# Reshaping a nanobody against a Nocardia SGNH/GDSL hydrolase

Our target was an SGNH/GDSL hydrolase family protein from Nocardia, possibly a single domain of it: MNGPGLTALGDSFVEGRGDAAAGGGYRGWVPRLGGQLGLRPAAVRNFGVHGATTSIVLEQQLRRAVSARSGLFGVVVGVNDLVSDFDPDRFERNLGTLFGTLRSTGATVFTASYPDIPARLPVPDGFRALLRERFVFANTVLAAVTAETGTLLLDIAAQSEWERPEVWTADGLHPSSLGHHMFAAGAAELIASRTATTVAA

Our starting binder was this nanobody: EVQLVESGGGLVQAGGSLRLSCAASGFTFRRALMGWYRQAPGKQRVVVASITDRDITYYPDSVKGRFTISRDNAKNTVYLQMNSLKPEDTAVYYCAKMNLMTQEAEHWGQGTQVTVSS

Computed backbone of the complex, before any changes:
């Protein structure tokens, strides 16, 4: 049923913010990954939208993504949930629905853990502590949901390379062109390792 | 639809007190970072109090010790108790639902006028 292709869902990181294109707009990790996988540009779809929460992805992106019938889905969303009126139960349910639905198509699905963005933010110490608490919770939920749904997890939160300042833009929120390149390379390696694991089993 | 409705503003003499209220709806209030901003004539809006869902508060030095933010999650209401008011506190006061990461307002109320006479 699913053909060759990559469809990406999520927020501004999926949109490619931090990696401006010469002609306007954004490049980001999505087309970089498509190229590394040997996909034609027409087989790569990017639904990422600035400001998207998990609710917005479910309401505005998921149905369209399923209709693309891609063999590979990349999903990065959740930070916008964490920084606002964060509802832990809604967040967990939304991630479960999102990954479960995409996995039910038979496609490979991957996501990424949430790096320690709060460490670099110019916020009061109490706000930083609350954000870190939310990020720890979100990573715990993400680990459980990805395990339950068979979703691949690129654990960038555990990688010291993502602590380097040059991986981030000056706002501390969006990965730079280097960060997007690193993400695409890591995702490509993760996907390749799944293929090797499947053959060995 | 996020809605924030302020009340409790008015005219008060220097040294007096006022309590502002903000009724909130359309979001998970108990989980939100809430704040009060003010805008004096010809000036930018500036934060004067904020409160997290864990009741961690922030006040700039200009109002610290005189203003107290509080919240009542059962009533979806945030309050600003303003004591020892000064003429320089004269402003339109706005309730805001804030972004914890950017510390900026995501949504504003309509504002309520506070005028402190000398």

The site spanned helices and loops of the target. Val79, Val83, Leu121, Phe127, Leu130, Leu131 and Leu173 offered a hydrophobic surface, met chiefly by the nanobody's CDR3 loop. The target's Ser84, Asp85, Glu133 and Arg134 supplied polar partners. Numbering ran sequentially along each chain, without an antibody scheme.

Every structure and every shift in binding came from computation, with nothing measured at the bench. At each step, a script made replacements in the best design so far, which I call the reference.

## Step 1: L33I

With L33I, in CDR1, predicted affinity rose. Leu33 had rested against target Phe127, whereas isoleucine only grazed target Ser84 and Arg134. The benefit may have been indirect: binder Arg31 gained a salt bridge to target Asp87 and binder Tyr58 settled against Phe127, although binder Thr28 let go of target Asp85. This became the reference.

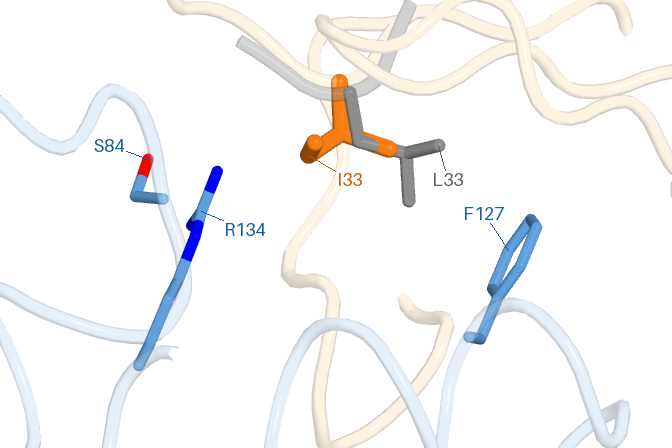
L33I is shown with the old side chain in gray, the new one in orange, and target Ser84, Phe127 and Arg134 in blue. Only one of the repeated predictions is pictured each time, with dashes for its possible hydrogen bonds; the discussion ignores those that don't recur across predictions.

## Step 2: Y58D+Q103L

Next came Y58D+Q103L, and computed binding went up. In CDR2, Asp58 kept the tyrosine's contacts with target Pro124 and Phe127. In CDR3, Gln103 had touched target Val123, while leucine reached Phe127 too, plausibly a better match for that oily surface. Binder Glu106 also ceased to sit near the like charge of target Asp85. Neither replacement could be credited alone, and both were carried forward.

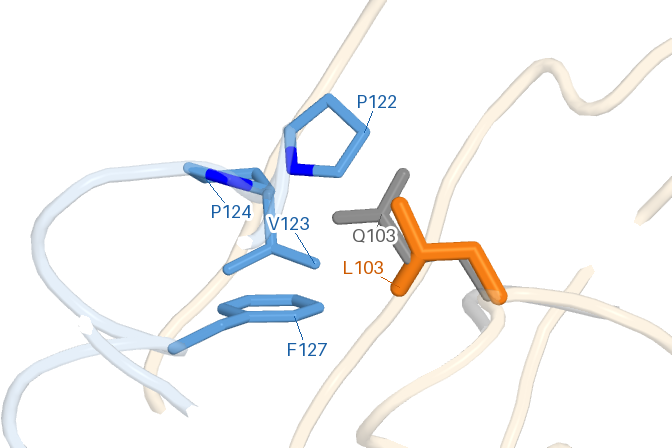
Q103L is shown with target Pro122, Val123, Pro124 and Phe127.

## Step 3: R31Y+M101L

R31Y+M101L was far inferior by the score. Tyr31 lay along target residues Asp85 to Pro88, but lacked the arginine's salt bridge to Asp87 and hydrogen bond to the Phe86 backbone. In CDR3, Leu101 kept target Val83, Leu121 and Leu173 but missed Val79, which the longer methionine had reached. Either loss could have mattered, and the reference stayed.

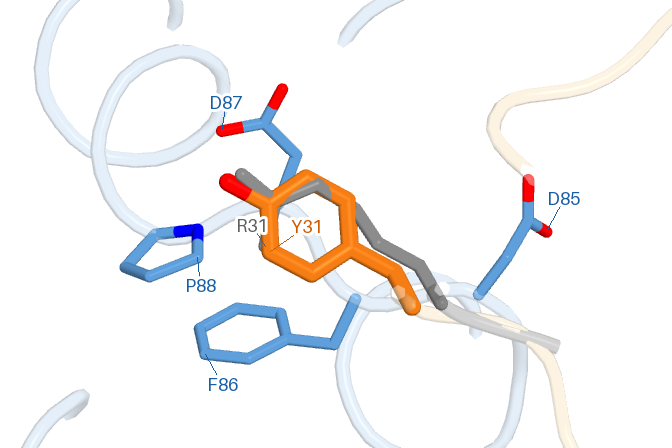
R31Y appears beside target Asp85, Phe86, Asp87 and Pro88.

## Step 4: I33V+S50G

I33V+S50G left predicted affinity about level. Val33, like isoleucine, hardly met the target, and Gly50 in CDR2 gave up most of serine's contact with target Phe127. Binder Lys97 lost a hydrogen bond to target Ser84, while binder Met101 and Leu103 picked up target Leu131 and Pro124, respectively. These shifts perhaps cancelled out, and the pair was not kept.

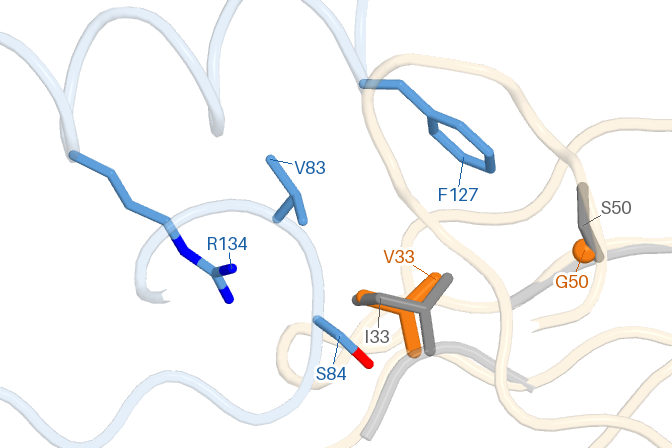
I33V+S50G is drawn with target Val83, Ser84, Phe127 and Arg134.

## Step 5: R31Y+T52V+R54L

After R31Y+T52V+R54L, computed binding was essentially unchanged. Tyr31 leaned on target Phe86 and Pro88, with a backbone hydrogen bond to target Arg134. Val52 covered target Phe127 and Leu130 as threonine had, but Leu54 found no stable partner. The salt bridges from binder positions 31, 53, 54 and 97 all vanished, possibly offset by new contacts such as binder Thr28's hydrogen bond to target Asp87. The reference stood.

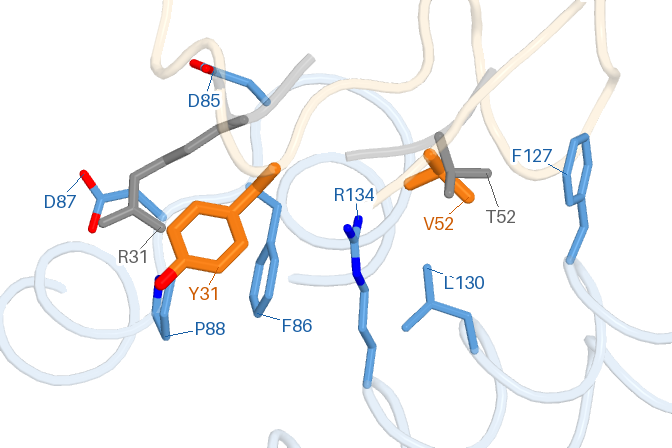
R31Y+T52V is shown with target Asp85 to Pro88, Phe127, Leu130 and Arg134.

## Step 6: S50I+R54E+N99V

Predicted affinity fell sharply with S50I+R54E+N99V, and the set was dropped. In the reference, binder Ser50 had touched target Phe127, Asn99 had touched target Val83, and Arg54 had paired with target Glu133. The variant could not be placed reliably, so its contacts were unknown. Repulsion between the new glutamate and Glu133 was one possible cause.

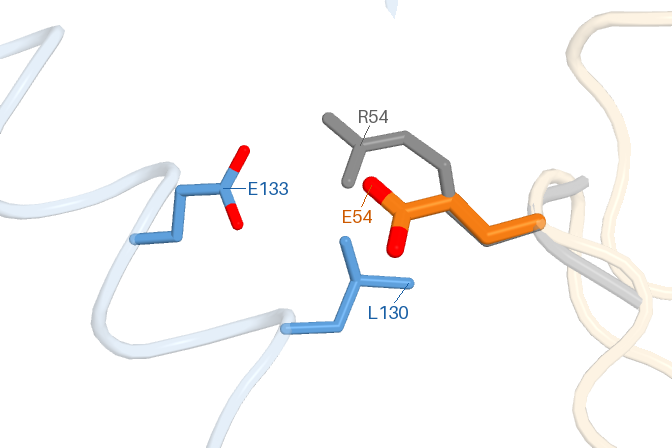
R54E is laid onto the earlier design's pose, near target Leu130 and Glu133.

## Step 7: T52I

The single replacement T52I sent computed binding far down. Isoleucine met the same target residues as threonine, Phe127 and Leu130, so its own contacts did not explain the drop. Its extra bulk may have shifted its surroundings: despite some new CDR1 contacts, binder Arg31 lost its salt bridge to target Asp87, and binder Asp58 left Phe127. The reference kept threonine.

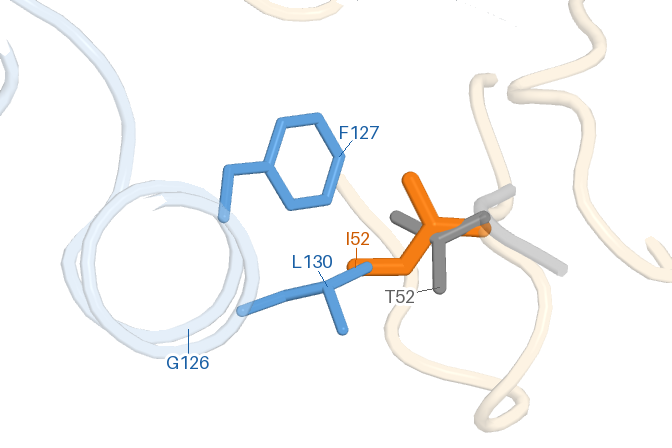
T52I appears with target Gly126, Phe127 and Leu130.

## Step 8: D53F+M98L+M101L

By the score, D53F+M98L+M101L was greatly inferior, and it was discarded. Binder Asp53 had formed a salt bridge with target Arg134, which phenylalanine could not supply. In CDR3, Met98 had only skimmed the surface, while Met101 had sat among aliphatic target side chains. With no trustworthy model of the new complex, the cost could not be apportioned.

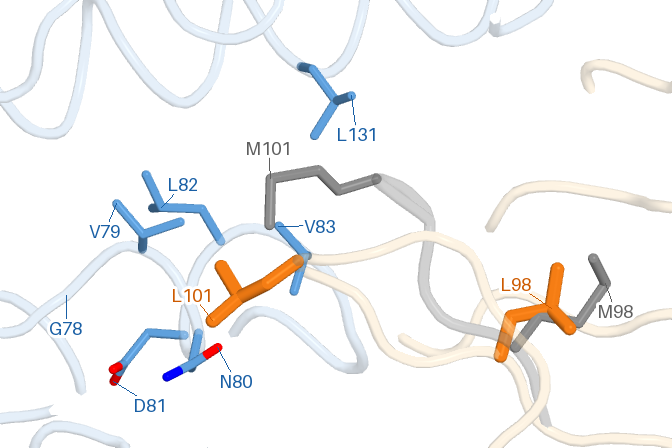
M98L+M101L is laid onto the earlier design's pose, with target Gly78 to Val83 and Leu131.

## Step 9: D58M+L100V

With D58M+L100V, predicted affinity fell. Met58 added target Gly126 to the aspartate's contacts. In CDR3, Val100 preserved the backbone hydrogen bond with target Val83 but no longer reached target Leu130, which binder Arg54 also left. Thinner cover of that hydrophobic residue may have been the cost. Neither replacement was kept.

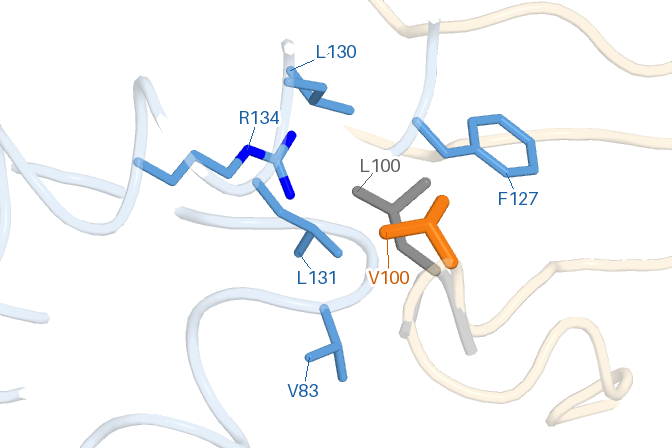
L100V is drawn among target Val83, Phe127, Leu130, Leu131 and Arg134.

## Step 10: R31Y+I33L+T52V

R31Y+I33L+T52V was superior by the score and became the reference. Tyr31 traded the salt bridge to target Asp87 for packing against target Phe86 and Pro88 and a backbone hydrogen bond to target Arg134, while binder Thr28 took up Asp87. The restored Leu33 met target Phe127, and Val52, about threonine's size but nonpolar, lay against Phe127 and Leu130. Binder Lys97 lost its salt bridge to target Asp85.

This design differed from the step 5 variant only in having Leu33 and Arg54, so one or both apparently helped in this setting.

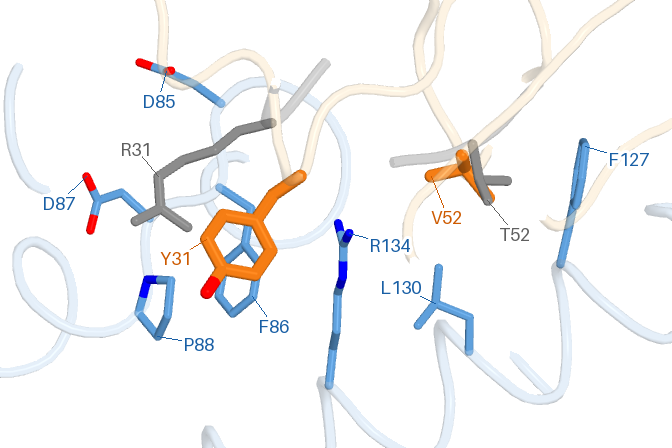
R31Y+T52V appears with target Asp85 to Pro88, Phe127, Leu130 and Arg134.

## Step 11: V52T+R54Y

Computed binding went down with V52T+R54Y. Thr52 kept valine's contacts but brought a hydroxyl back beside target Phe127 and Leu130. Tyr54 rested on Leu130, giving up the arginine's salt bridge to target Glu133. Both plausibly made poorer chemical matches, though their effects were not separated, and the reference remained.

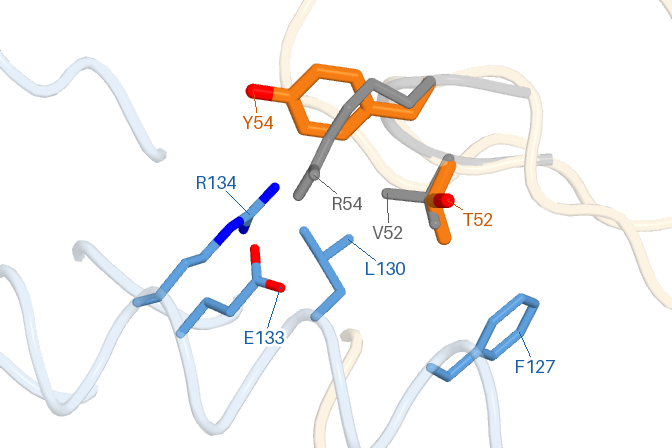
V52T+R54Y is shown with target Phe127, Leu130, Glu133 and Arg134.

## Step 12: D58M+M101R

D58M+M101R made predicted affinity fall steeply and was set aside. Binder Asp58 had lain against target Pro124 and Phe127, and binder Met101 among target Val79, Val83, Leu121 and Leu173. No dependable bound arrangement emerged for the variant. Burying arginine's charge in that oily cluster was a likely difficulty, though only by inference.

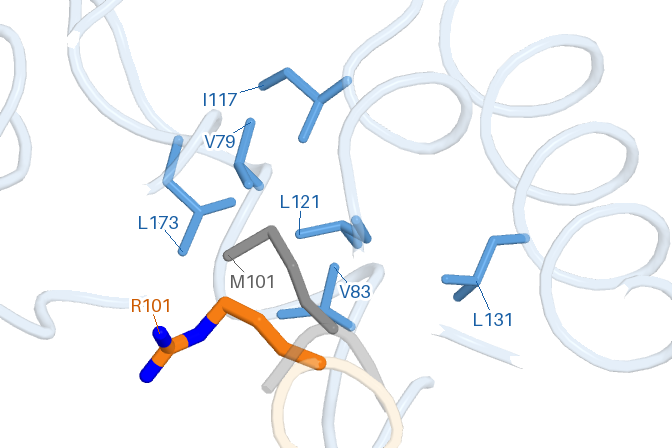
M101R is drawn with target Val79, Val83, Ile117, Leu121, Leu131 and Leu173.

## Step 13: L33F+N99Y+L103I

L33F+N99Y+L103I came out far inferior by the score. Phe33 met target Leu131 and Arg134 instead of Phe127. Tyr99 kept target Val83, added Ser84 and hydrogen-bonded to target Asn80. Ile103, however, lost leucine's hold on target Val123 and Phe127. The new contacts seemingly could not repay the loss around Phe127, and none of these replacements survived.

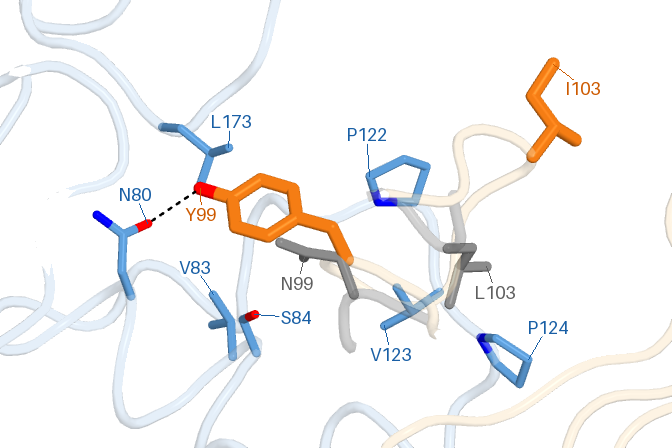
N99Y+L103I appears with target Asn80, Val83, Ser84, Pro122 to Pro124 and Leu173.

## Step 14: T28R+M98Y

For T28R+M98Y, computed binding went down a long way. Binder Thr28 had hydrogen-bonded to target Asp87, and binder Met98 had just brushed target Val83. The variant's placement was too uncertain to explain the result, though the bulkier side chains might have disturbed their loops. The reference held.

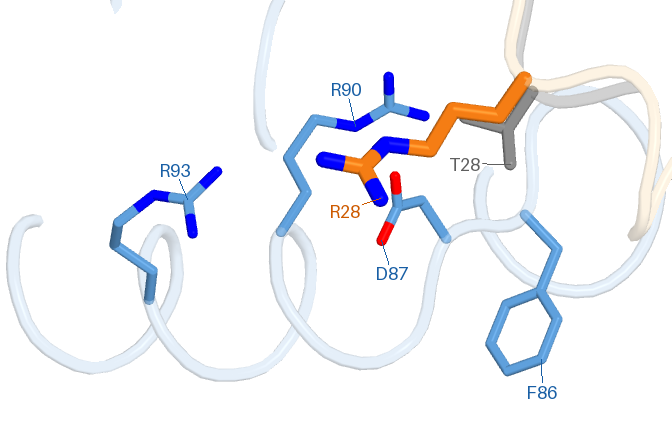
T28R is laid onto the earlier design's pose, beside target Phe86, Asp87, Arg90 and Arg93.

## Step 15: L103G

Predicted affinity fell with L103G alone. Leucine had covered target Val123 and Phe127, whereas glycine made no lasting contact. This suggested that the hydrophobic side chain contributed in its own right, although glycine may also have loosened CDR3. Leucine stayed.

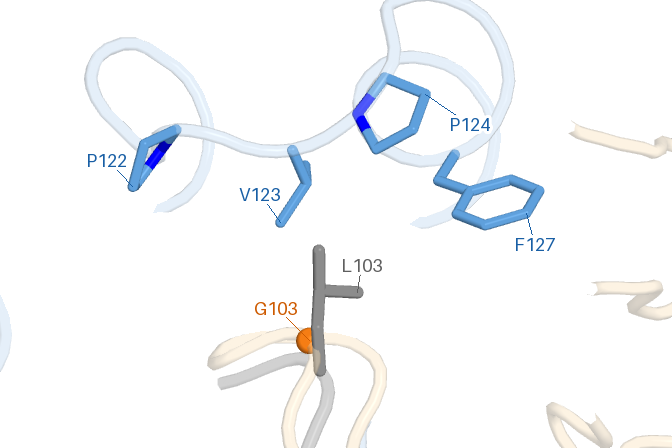
L103G is shown with target Pro122, Val123, Pro124 and Phe127.

## Step 16: V52I+R54N+I56M

V52I+R54N+I56M, all in CDR2, was inferior by the score and was not adopted. Ile52 and Met56 retained their predecessors' contacts around target Phe127 and Leu130. The short, neutral Asn54 lost the salt bridge to target Glu133, and binder Asp53 slipped off Leu130. The missing charge or, as step 7 suggested, the bulk of Ile52 could have been responsible.

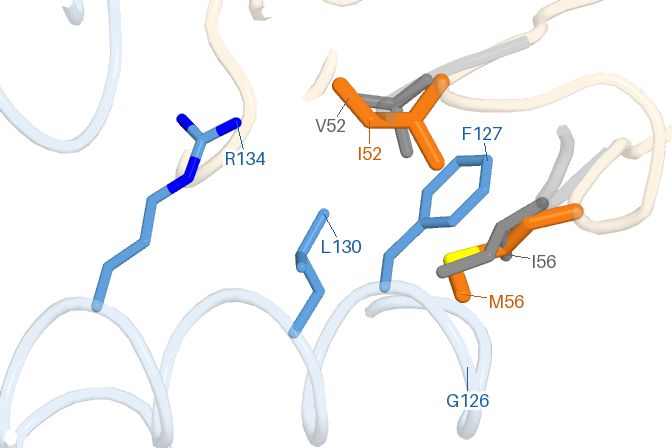
V52I+I56M is drawn with target Gly126, Phe127, Leu130 and Arg134.

## Step 17: I56W

With I56W, computed binding went down sharply. Isoleucine had spanned target Gly126, Phe127 and Leu130, and tryptophan kept Gly126 and Phe127 but missed Leu130. Its broad, rigid ring probably fitted this helix poorly, and the replacement was rejected.

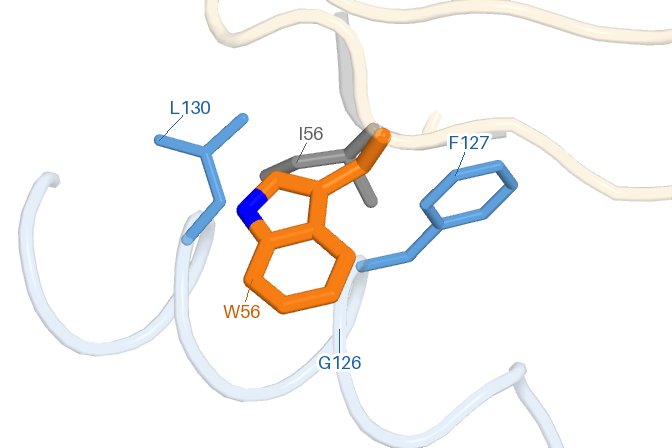
I56W appears beside target Gly126, Phe127 and Leu130.

## The resulting design: R31Y+T52V+Y58D+Q103L

The best design overall was the one from step 10: EVQLVESGGGLVQAGGSLRLSCAASGFTFRYALMGWYRQAPGKQRVVVASIVDRDITDYPDSVKGRFTISRDNAKNTVYLQMNSLKPEDTAVYYCAKMNLMTLEAEHWGQGTQVTVSS

Its predicted affinity stood far above that of the starting nanobody, and its interface was modelled with confidence. Binder position 33 had returned to leucine after isoleucine's early gain, a reminder that a replacement's value may depend on its neighbours.

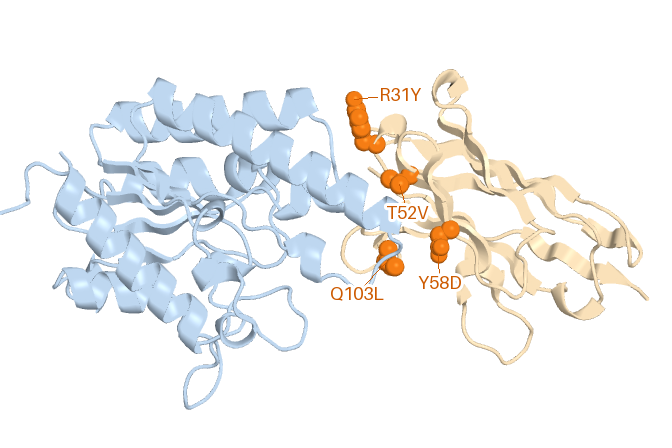
The whole final complex is shown with the target in pale blue, the binder in pale orange and the side chains that differ from the start as orange spheres.

## What this target wanted from a binder

The predictions favored a hydrophobic centre built on CDR3. Binder Leu100 paired its backbone with target Val83 and lay against Phe127 and Leu131. The long, flexible Met101 reached target Val79, Val83, Leu121 and Leu173, and Leu103 covered target Val123 and Phe127. Moderately sized aliphatic side chains, binder Leu33, Val52 and Ile56, completed the packing around Phe127, with Asp58 alongside.

Around that centre, the favored binder had a positive Arg54 opposite target Glu133, an aromatic Tyr31 against target Phe86 and Pro88, and hydrogen bonds from Thr28 to target Asp87 and from Lys97 and Glu106 to target Ser84.

The clearest things to avoid in the binder came from single replacements: isoleucine at 52, tryptophan at 56 and glycine at 103. Shortening Leu100 or replacing Met101 also accompanied lower predicted affinity, and no variant lacking Arg54 improved on its reference, but these were tested only in combinations. On the whole, the predictions favored close-fitting nonpolar side chains over added bulk, with the charge opposite target Glu133 left in place.